# VH and VL substitutions in an Fv against a Burkholderiales toxin 5 domain protein

The target is a restriction endonuclease fold toxin 5 domain-containing protein from Burkholderiales.

Target sequence: MSEEARAYQARVSGFPPGAEWNYAGVDFDGFRSSECLLLEAKARYDQFFDEFDVPEDWWKGDQPLMAEANRQSLAAQPMPPTQLHWYFMQPVSYSYFSRIFAAMRLPIQTYYYP

Starting Fv, with each chain numbered sequentially from its own first residue: VH: QVQLVQSGAEVKKPGESVKVSCKASGYTFEYRSLHWVRQAPGQGLEWMGWINPEDGKIQYNEKFKGRVTITADKSTSTAYMELSSLRSEDTAVYYCARLGVLGTYWGQGTTVTVSS VL: DIQMTQSPSSLSASVGDRVTITCKASQNNNKKRAWYQQKPGKAPKLLISSASILQSGVPSRFSGSGSGTDFTLTISSLQPEDFATYFCQQYYNKRITFGQGTKVEIK

Predicted complex (target, then binder):
Amino acid sequence: MSEEARAYQARVSGFPPGAEWNYAGVDFDGFRSSECLLLEAKARYDQFFDEFDVPEDWWKGDQPLMAEANRQSLAAQPMPPTQLHWYFMQPVSYSYFSRIFAAMRLPIQTYYYP
Amino acid sequence: QVQLVQSGAEVKKPGESVKVSCKASGYTFEYRSLHWVRQAPGQGLEWMGWINPEDGKIQYNEKFKGRVTITADKSTSTAYMELSSLRSEDTAVYYCARLGVLGTYWGQGTTVTVSS
Amino acid sequence: DIQMTQSPSSLSASVGDRVTITCKASQNNNKKRAWYQQKPGKAPKLLISSASILQSGVPSRFSGSGSGTDFTLTISSLQPEDFATYFCQQYYNKRITFGQGTKVEIK
């Protein structure tokens, strides 16, 4: 994990850099108890998208990302009361994964937070 | 909101050059490649090339390589397309565009007329 | 380089008809395909991306599909506002290619 990714996670979560939250055996980038909120932060993912807004053919990191989203969605049950937010630092990856999460009906609220 | 505003119409003679500008607003200019596409009267769309303003990478359509120069100025959020050695068949509307499967944004178009 | 063949070059149809426009590409890359609508004097409008994903605000009568190197745009019930020229597009190896266009005229 890069220094920039670690810093973004800390900015989104309010946790010290590198700190995570384990919930039901699954790691999350943060947790806010007053909101029952589990959260995840994805920093600079637009570098894996080409000039036409699709993943580069050589990039295979979308599979682990989707697997993570599925694991977190399951671990965060029941919802309500639990909430799961994903924050994307960059707009192409935000738009791309938000559309997939919606199509798969994942219980994840997505945000563009640069 | 994303806007791409192009320079005005041009009338040129064969052998001259034309430089069309495209000023971007409503997004961070260097985070998206800009494409240039032209359309001759009554004809289809023809892709000319793209530039990535972040790193300056460029891809040209081979048809125009050697005659087209695409540049970008990050300080003014403006892309440029210069086409040299103009011919009458270069008469067209020239568009700058952000093209992508997540959405497209087009400039208003710049009419370039090449006549003797 | 990708070669794109779009057919037909034009067609006439009545309101309510099913209209199909076909493109054939030299390479199978359905994630990087799109369909555009263009009305006279206007810039093109993206209708469908990634072969079949309908863009926001595009009526559900528009659909896209593809098999191998062939991909299609279908208008299930043609409406008067669908009079336009339609272009397929493919992006491959950092290059964009447009089809020649199909002019749809309402009878």

Every structure and binding outcome below is a computed estimate, not a measurement, and would need to be confirmed by experiment.

## VH L102Q

Bottom line on L102Q, a substitution in CDR-H3: poorer predicted binding. In the starting design, L102 lies against target residues D53, V92, S95, Y96 and R99, a broad patch for one side chain. The model gives no reliable placement for Q102, so its new contacts are unknown. A likely reason for the loss is that glutamine puts a polar amide where a greasy side chain had been covering V92 and Y96. The starting design remains the incumbent.

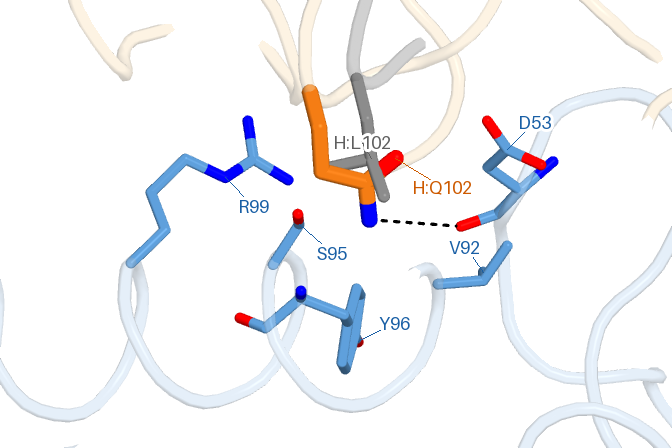
VH L102Q, with the old leucine in gray, the new glutamine in orange and target residues D53, V92, S95, Y96 and R99 in blue. Dashes in these pictures mark polar contacts in a single prediction; the text goes by what most predictions agree on, which may be fewer bonds.

## VH R32V with VL Y91K

The mutant carrying R32V in CDR-H1 and Y91K in CDR-L3 is predicted to lose a large amount of affinity for the target. In the incumbent, VH R32 rests on target V92, while VL Y91 packs against D50 and F52 and hydrogen-bonds to E51. Neither new side chain is placed with confidence. Valine is shorter than arginine and uncharged, and lysine gives up an aromatic ring, but the pair doesn't show which change does the damage. The incumbent stays.

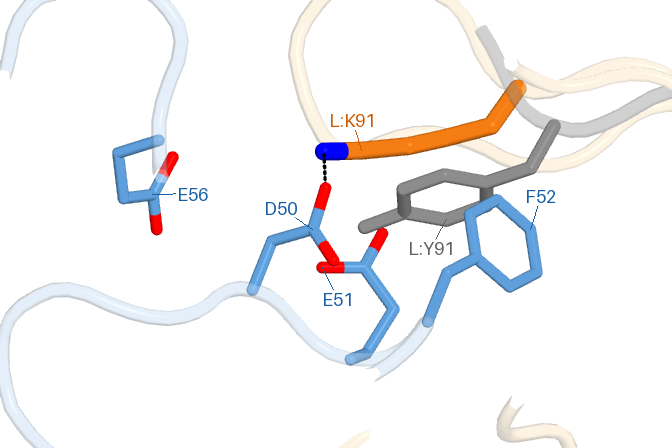
VL Y91K beside target residues D50, E51, F52 and E56.

## VH L99W with VH L102A

L99W plus L102A vs. the incumbent: weaker, by prediction. Both substitutions are in CDR-H3. L99 packs on target F52, and L102 covers D53, V92, S95, Y96 and R99. The modelled positions of W99 and A102 are too uncertain to read. Alanine keeps the nonpolar character of L102 but little of its size, which may leave that patch poorly filled. Since L99 changes as well, the loss can't be pinned on either position. Nothing is carried forward.

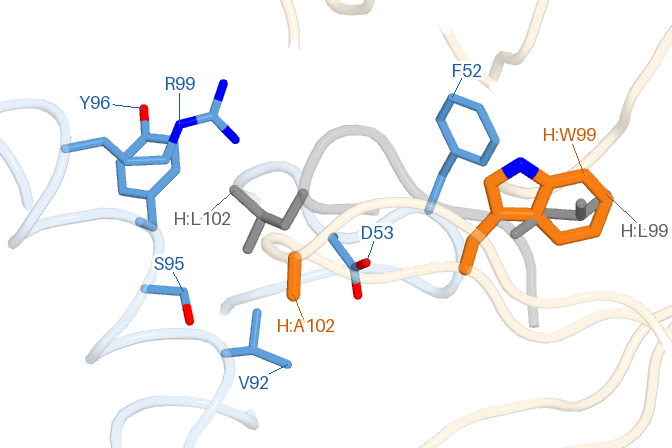
VH L99W and L102A, laid onto the earlier design's pose, near target residues F52, D53, V92, S95, Y96 and R99.

## VH G103A

Predicted binding of the target by this Fv after G103A deteriorates. G103 follows L102 in CDR-H3 and makes only slight contact with target D53, so little direct contact is at stake. The model can't settle where A103 goes. Glycine allows backbone shapes that other residues resist, so the added methyl may disturb the loop, though the contacts themselves don't explain the result. The incumbent is unchanged.

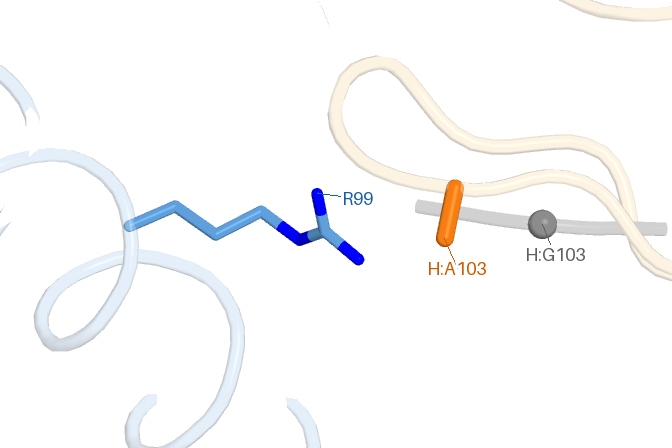
VH G103A, with target residue R99 nearby.

## VL Y91W

Within the binder, the Y91W change in CDR-L3 increases predicted affinity for the target. Y91 packs on D50 and F52 and hydrogen-bonds to E51. W91 packs on all three of these target residues and hydrogen-bonds to D50 instead. In CDR-L1, K31 gains a salt bridge with target D62, while K32 loses its bridge with D50. The larger aromatic surface of tryptophan plausibly accounts for the gain. This mutant becomes the incumbent.

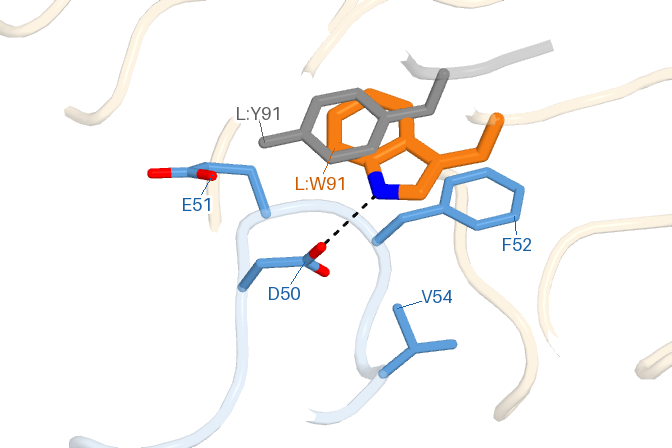
VL Y91W against target residues D50, E51, F52 and V54.

## VH R32Y with VH N52R and VH V101I

Bottom line on R32Y, N52R and V101I together: improved predicted binding. In CDR-H1, R32 touches only target V92, whereas Y32 packs on D53, P91 and V92. In CDR-H2, N52 has a marginal contact with E51, and R52 instead hydrogen-bonds to the backbone of F49. In CDR-H3, I101 keeps the backbone hydrogen bonds to F52 and R99 that V101 makes; its packing on F52 goes, but it gains Y96 and holds D53 and V54.

Nearby, VH Y31 now reaches target Q90, and H35 packs on E51 and F52. On the other chain, K31 loses its bridge to D62 and W91 no longer packs on D50 or E51. Broader heavy-chain contact probably outweighs those losses, but the three substitutions can't be ranked. All three are carried forward.

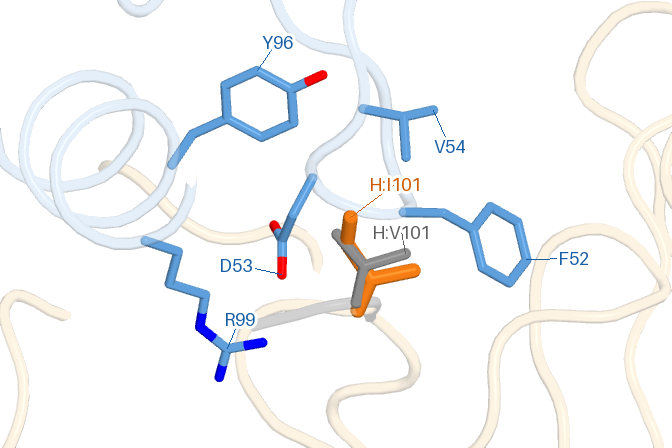
VH V101I among target residues F52, D53, V54, Y96 and R99.

## VH Y32L with VL Q89R

The Y32L and Q89R mutant is predicted to lose much of its affinity for the target. In the incumbent, VH Y32 packs on D53, P91 and V92, and VL Q89, in CDR-L3, packs on F52. Neither replacement has a trustworthy modelled position. Leucine lacks tyrosine's ring and hydroxyl, and arginine brings a bulky charge up to an aromatic residue. Either could hurt, and the pair doesn't separate them. The incumbent stands.

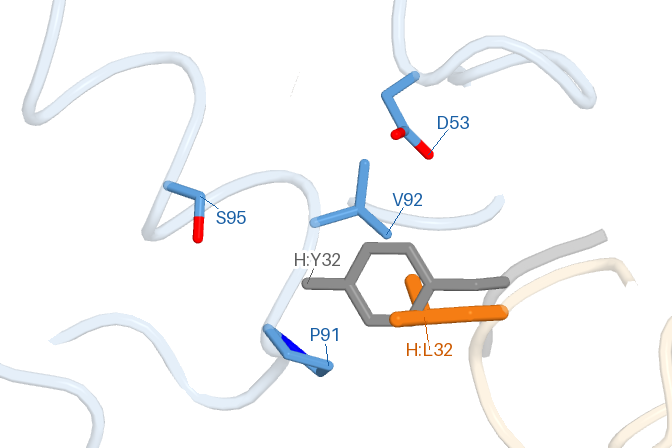
VH Y32L near target residues D53, P91, V92 and S95.

## VH E54Y

E54Y vs. the incumbent: far weaker, by prediction. E54, in CDR-H2, forms a salt bridge with target R44. Y54 finds no lasting contact with the target, and Y32 also stops packing on D53. With one substitution in play, the reading is fairly direct: tyrosine has no negative charge to pair with R44, and losing that pairing probably costs binding. The incumbent keeps E54.

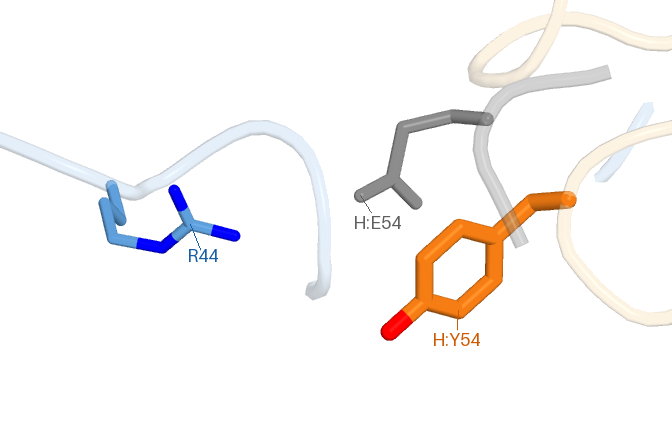
VH E54Y opposite target residue R44.

## VH S33K with VH E54M

Predicted binding of the target by this Fv after S33K and E54M deteriorates sharply. S33, in CDR-H1, packs on target E51, and K33 forms salt bridges with both E51 and E56. M54 trades the bridge to R44 for packing on Q47. The whole pose shifts: H35 hydrogen-bonds to E51 and VL K32 packs on F52, but Y31 loses P91, and Y32 loses both D53 and P91. The new lysine bridges evidently don't compensate. Loss of the charge at position 54 is a plausible contributor, though S33K may share the blame. The incumbent stays.

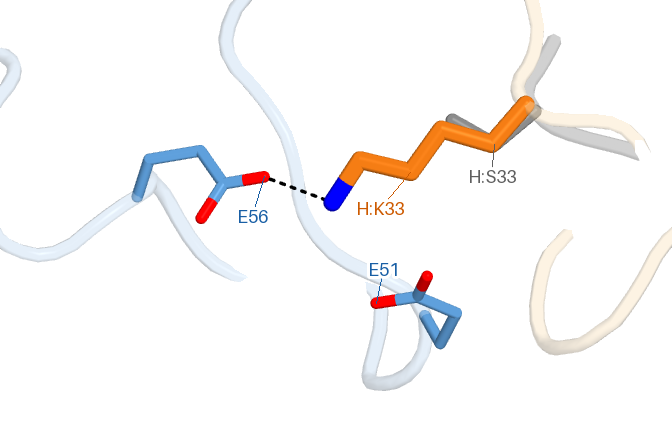
VH S33K near target residues E51 and E56, with the old binder laid onto the new pose.

## VL W91S with VL K94H

Within the binder, the paired W91S and K94H change in CDR-L3 increases predicted affinity for the target. W91 now packs only on F52; S91 keeps that contact and adds a hydrogen bond to E51. K94 has salt bridges with E51 and E56, while H94 hydrogen-bonds to E51 and packs on it. VL K32 also loses its bridge to D57. The gain may come from polar contacts with E51 suiting this reshaped interface, but the pair leaves each share unknown. Both substitutions join the incumbent.

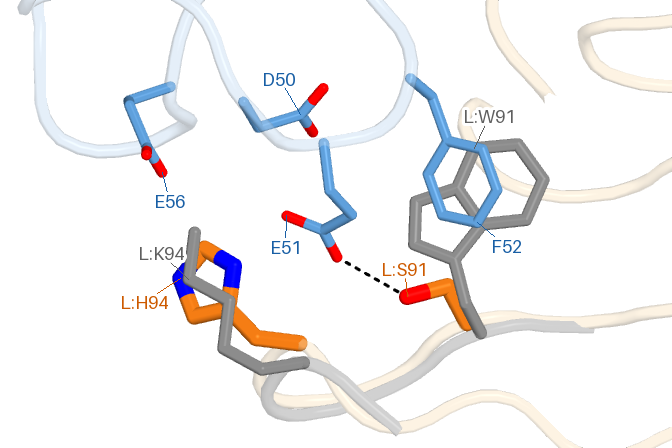
VL W91S and K94H beside target residues D50, E51, F52 and E56.

## VH S33A with VL H94K

Bottom line on S33A with H94K: predicted binding about unchanged. A33 packs on target E51 just as S33 does. K94 brings back the salt bridges with E51 and E56 in place of histidine's hydrogen bond and packing. Both lysine and histidine can make polar contact with the acidic E51, which may be why the exchange matters little, although two small opposing effects could also cancel. With no clear gain, the incumbent keeps S33 and H94.

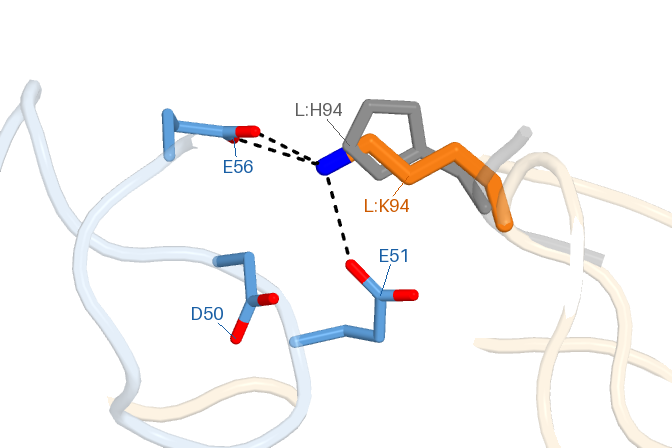
VL H94K near target residues D50, E51 and E56.

## VH E54Y with VH L102F

The E54Y and L102F mutant is predicted to lose affinity for the target. This time Y54 packs on Q90 and P91, but its salt bridge with R44 is gone. L102 had packed on D53, V92, S95, Y96 and R99 and made a backbone hydrogen bond to D53; F102 keeps no stable contact.

The pose moves as well. E30 reaches P91 and Y31 turns from Q90 to Y94 and S95, while Y32 leaves P91 and V92. Phenylalanine is nonpolar like leucine but larger, so its bulk may not fit here. E54Y clouds that inference. The incumbent is retained.

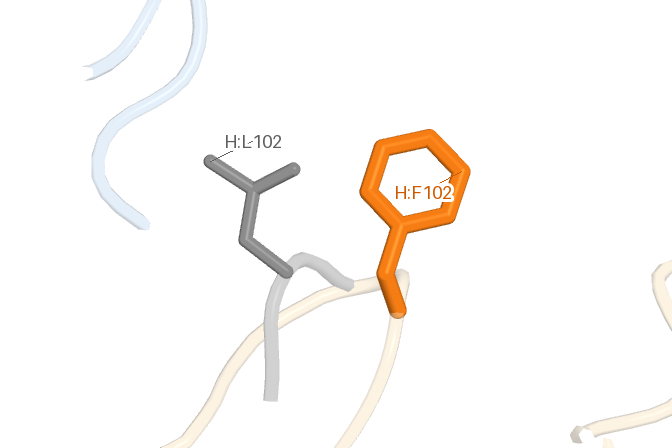
VH L102F, with the old binder laid onto the new pose and no target residue close enough to be drawn.

## VH G100K

G100K vs. the incumbent: far weaker, by prediction. G100, in CDR-H3, only grazes target F52 and D53, and K100 settles on nothing. Even so, this lone substitution shifts the pose: Y31 gives up Q90 for Y94 and S95, E30 packs on P91, and Y32 loses P91 and V92. A long, charged side chain probably can't take glycine's place in this tight spot. The incumbent keeps G100.

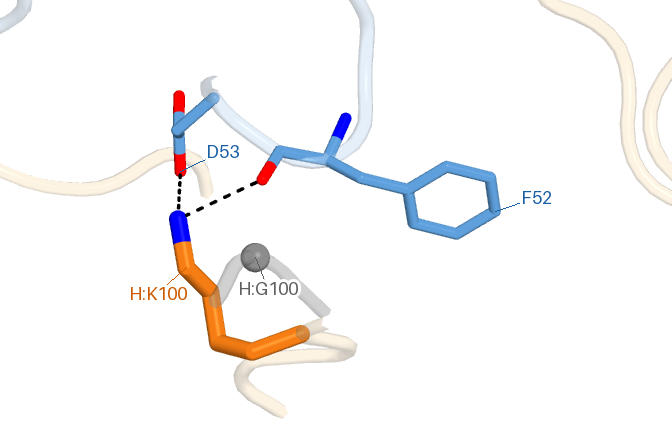
VH G100K near target residues F52 and D53.

## VH Y32F with VH L99T and VL I96L

Predicted binding of the target by this Fv after Y32F, L99T and I96L deteriorates badly. Y32 packs on D53, P91 and V92, while VH L99 and VL I96, in CDR-L3, both pack on F52. None of the replacements is confidently placed. Threonine is smaller and more polar than leucine, which could weaken the cover over F52, but the other two substitutions may matter as much. The incumbent is unchanged.

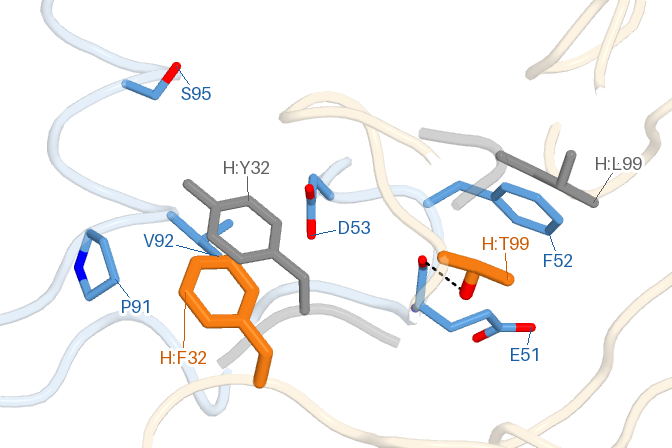
VH Y32F and L99T near target residues E51, F52, D53, P91, V92 and S95.

## VH Y32W with VH S33I and VH G103F

Within the binder, the combined Y32W, S33I and G103F change greatly decreases predicted affinity for the target. W32 still packs on D53, P91 and V92, and I33 still packs on E51. F103 replaces glycine's faint touch on D53 with no stable contact. Elsewhere, R52 loses its hydrogen bond to the backbone of F49, and I101 no longer packs on D53 or Y96. A bulky ring at position 103 may be what disturbs the neighboring loop, but the trio doesn't prove it. The incumbent stays.

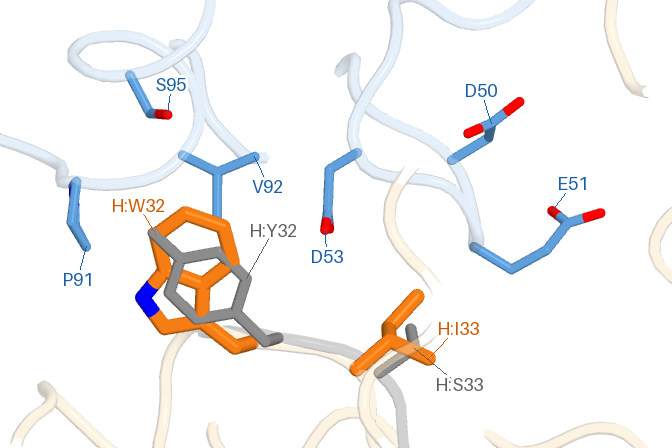
VH Y32W and S33I among target residues D50, E51, D53, P91, V92 and S95.

## VH G103A in the current incumbent

Bottom line on G103A, now made alongside the accumulated substitutions: poorer predicted binding. A103 has no stable contact of its own, but I101 loses its packing on D53 and Y96 and its backbone hydrogen bond to R99. VL K32 gains packing on F52. Even one added methyl seems to unsettle this loop, probably because glycine's flexibility is needed. G103 stays, and so does the incumbent.

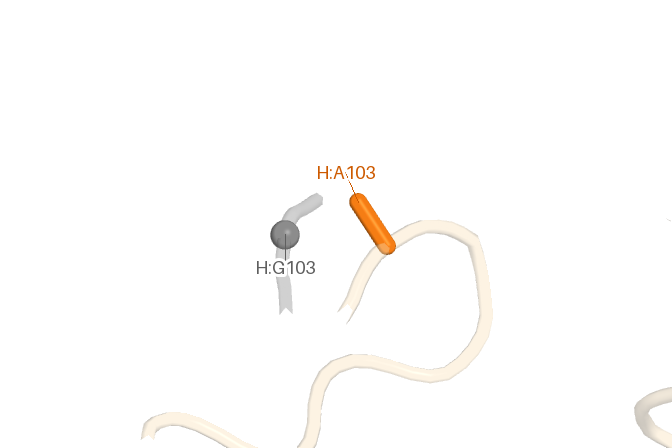
VH G103A, with no target residue close enough to be drawn.

## The best design

The final incumbent carries R32Y, N52R and V101I in VH, and Y91S and K94H in VL. It is predicted to bind far better than the starting Fv, through a confidently modelled interface.

Final Fv: VH: QVQLVQSGAEVKKPGESVKVSCKASGYTFEYYSLHWVRQAPGQGLEWMGWIRPEDGKIQYNEKFKGRVTITADKSTSTAYMELSSLRSEDTAVYYCARLGILGTYWGQGTTVTVSS VL: DIQMTQSPSSLSASVGDRVTITCKASQNNNKKRAWYQQKPGKAPKLLISSASILQSGVPSRFSGSGSGTDFTLTISSLQPEDFATYFCQQSYNHRITFGQGTKVEIK

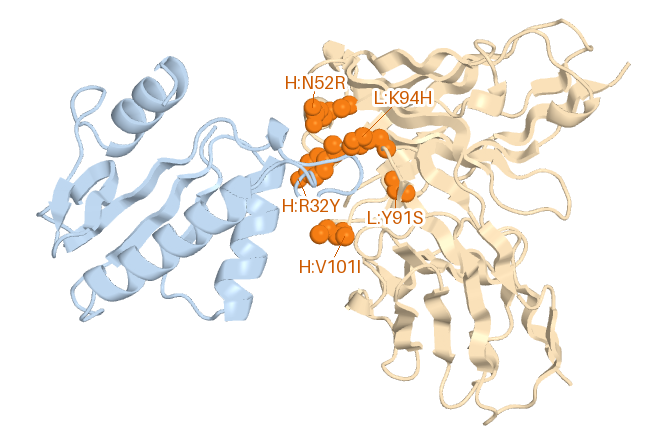
The whole final complex, with the target in pale blue, the binder in pale orange and the side chains that differ from the start as orange spheres.

## What this target wants from a binder

The predictions favor a nonpolar CDR-H3 set on the target's F52 to V54 stretch and its V92 to R99 helix face. Leucine suits VH 102: glutamine alone is worse, and alanine and phenylalanine each appear in weaker pairs. L99 is worth keeping over F52, though its replacements were never tested alone. Isoleucine at 101 belongs to a favorable trio. G100 and G103 deserve the firmest protection, since single substitutions at each weaken predicted binding although neither glycine makes much contact.

In the other heavy-chain loops, an acid at VH 54 suits target R44, and E54Y alone is strongly unfavorable. Tyrosine at 32 covers D53, P91 and V92. Leucine, phenylalanine and tryptophan there all appear in much weaker mutants, but always with other changes. Position 33 seems to accept a small residue, while lysine and isoleucine occur only in losing combinations. Arginine at 52 offers a hydrogen bond to the backbone of F49.

The light chain faces acidic residues, so polar or basic side chains make sense, within limits. K31 and K32 pair with D57 and D50 in the final model. At VL 94, histidine and lysine look nearly interchangeable near E51. Position 91 depends on its surroundings: tryptophan helps early, serine is part of a later gain, and lysine appears in a poor pair. Q89 and I96 pack on F52 and are best left alone until their substitutions are tested singly.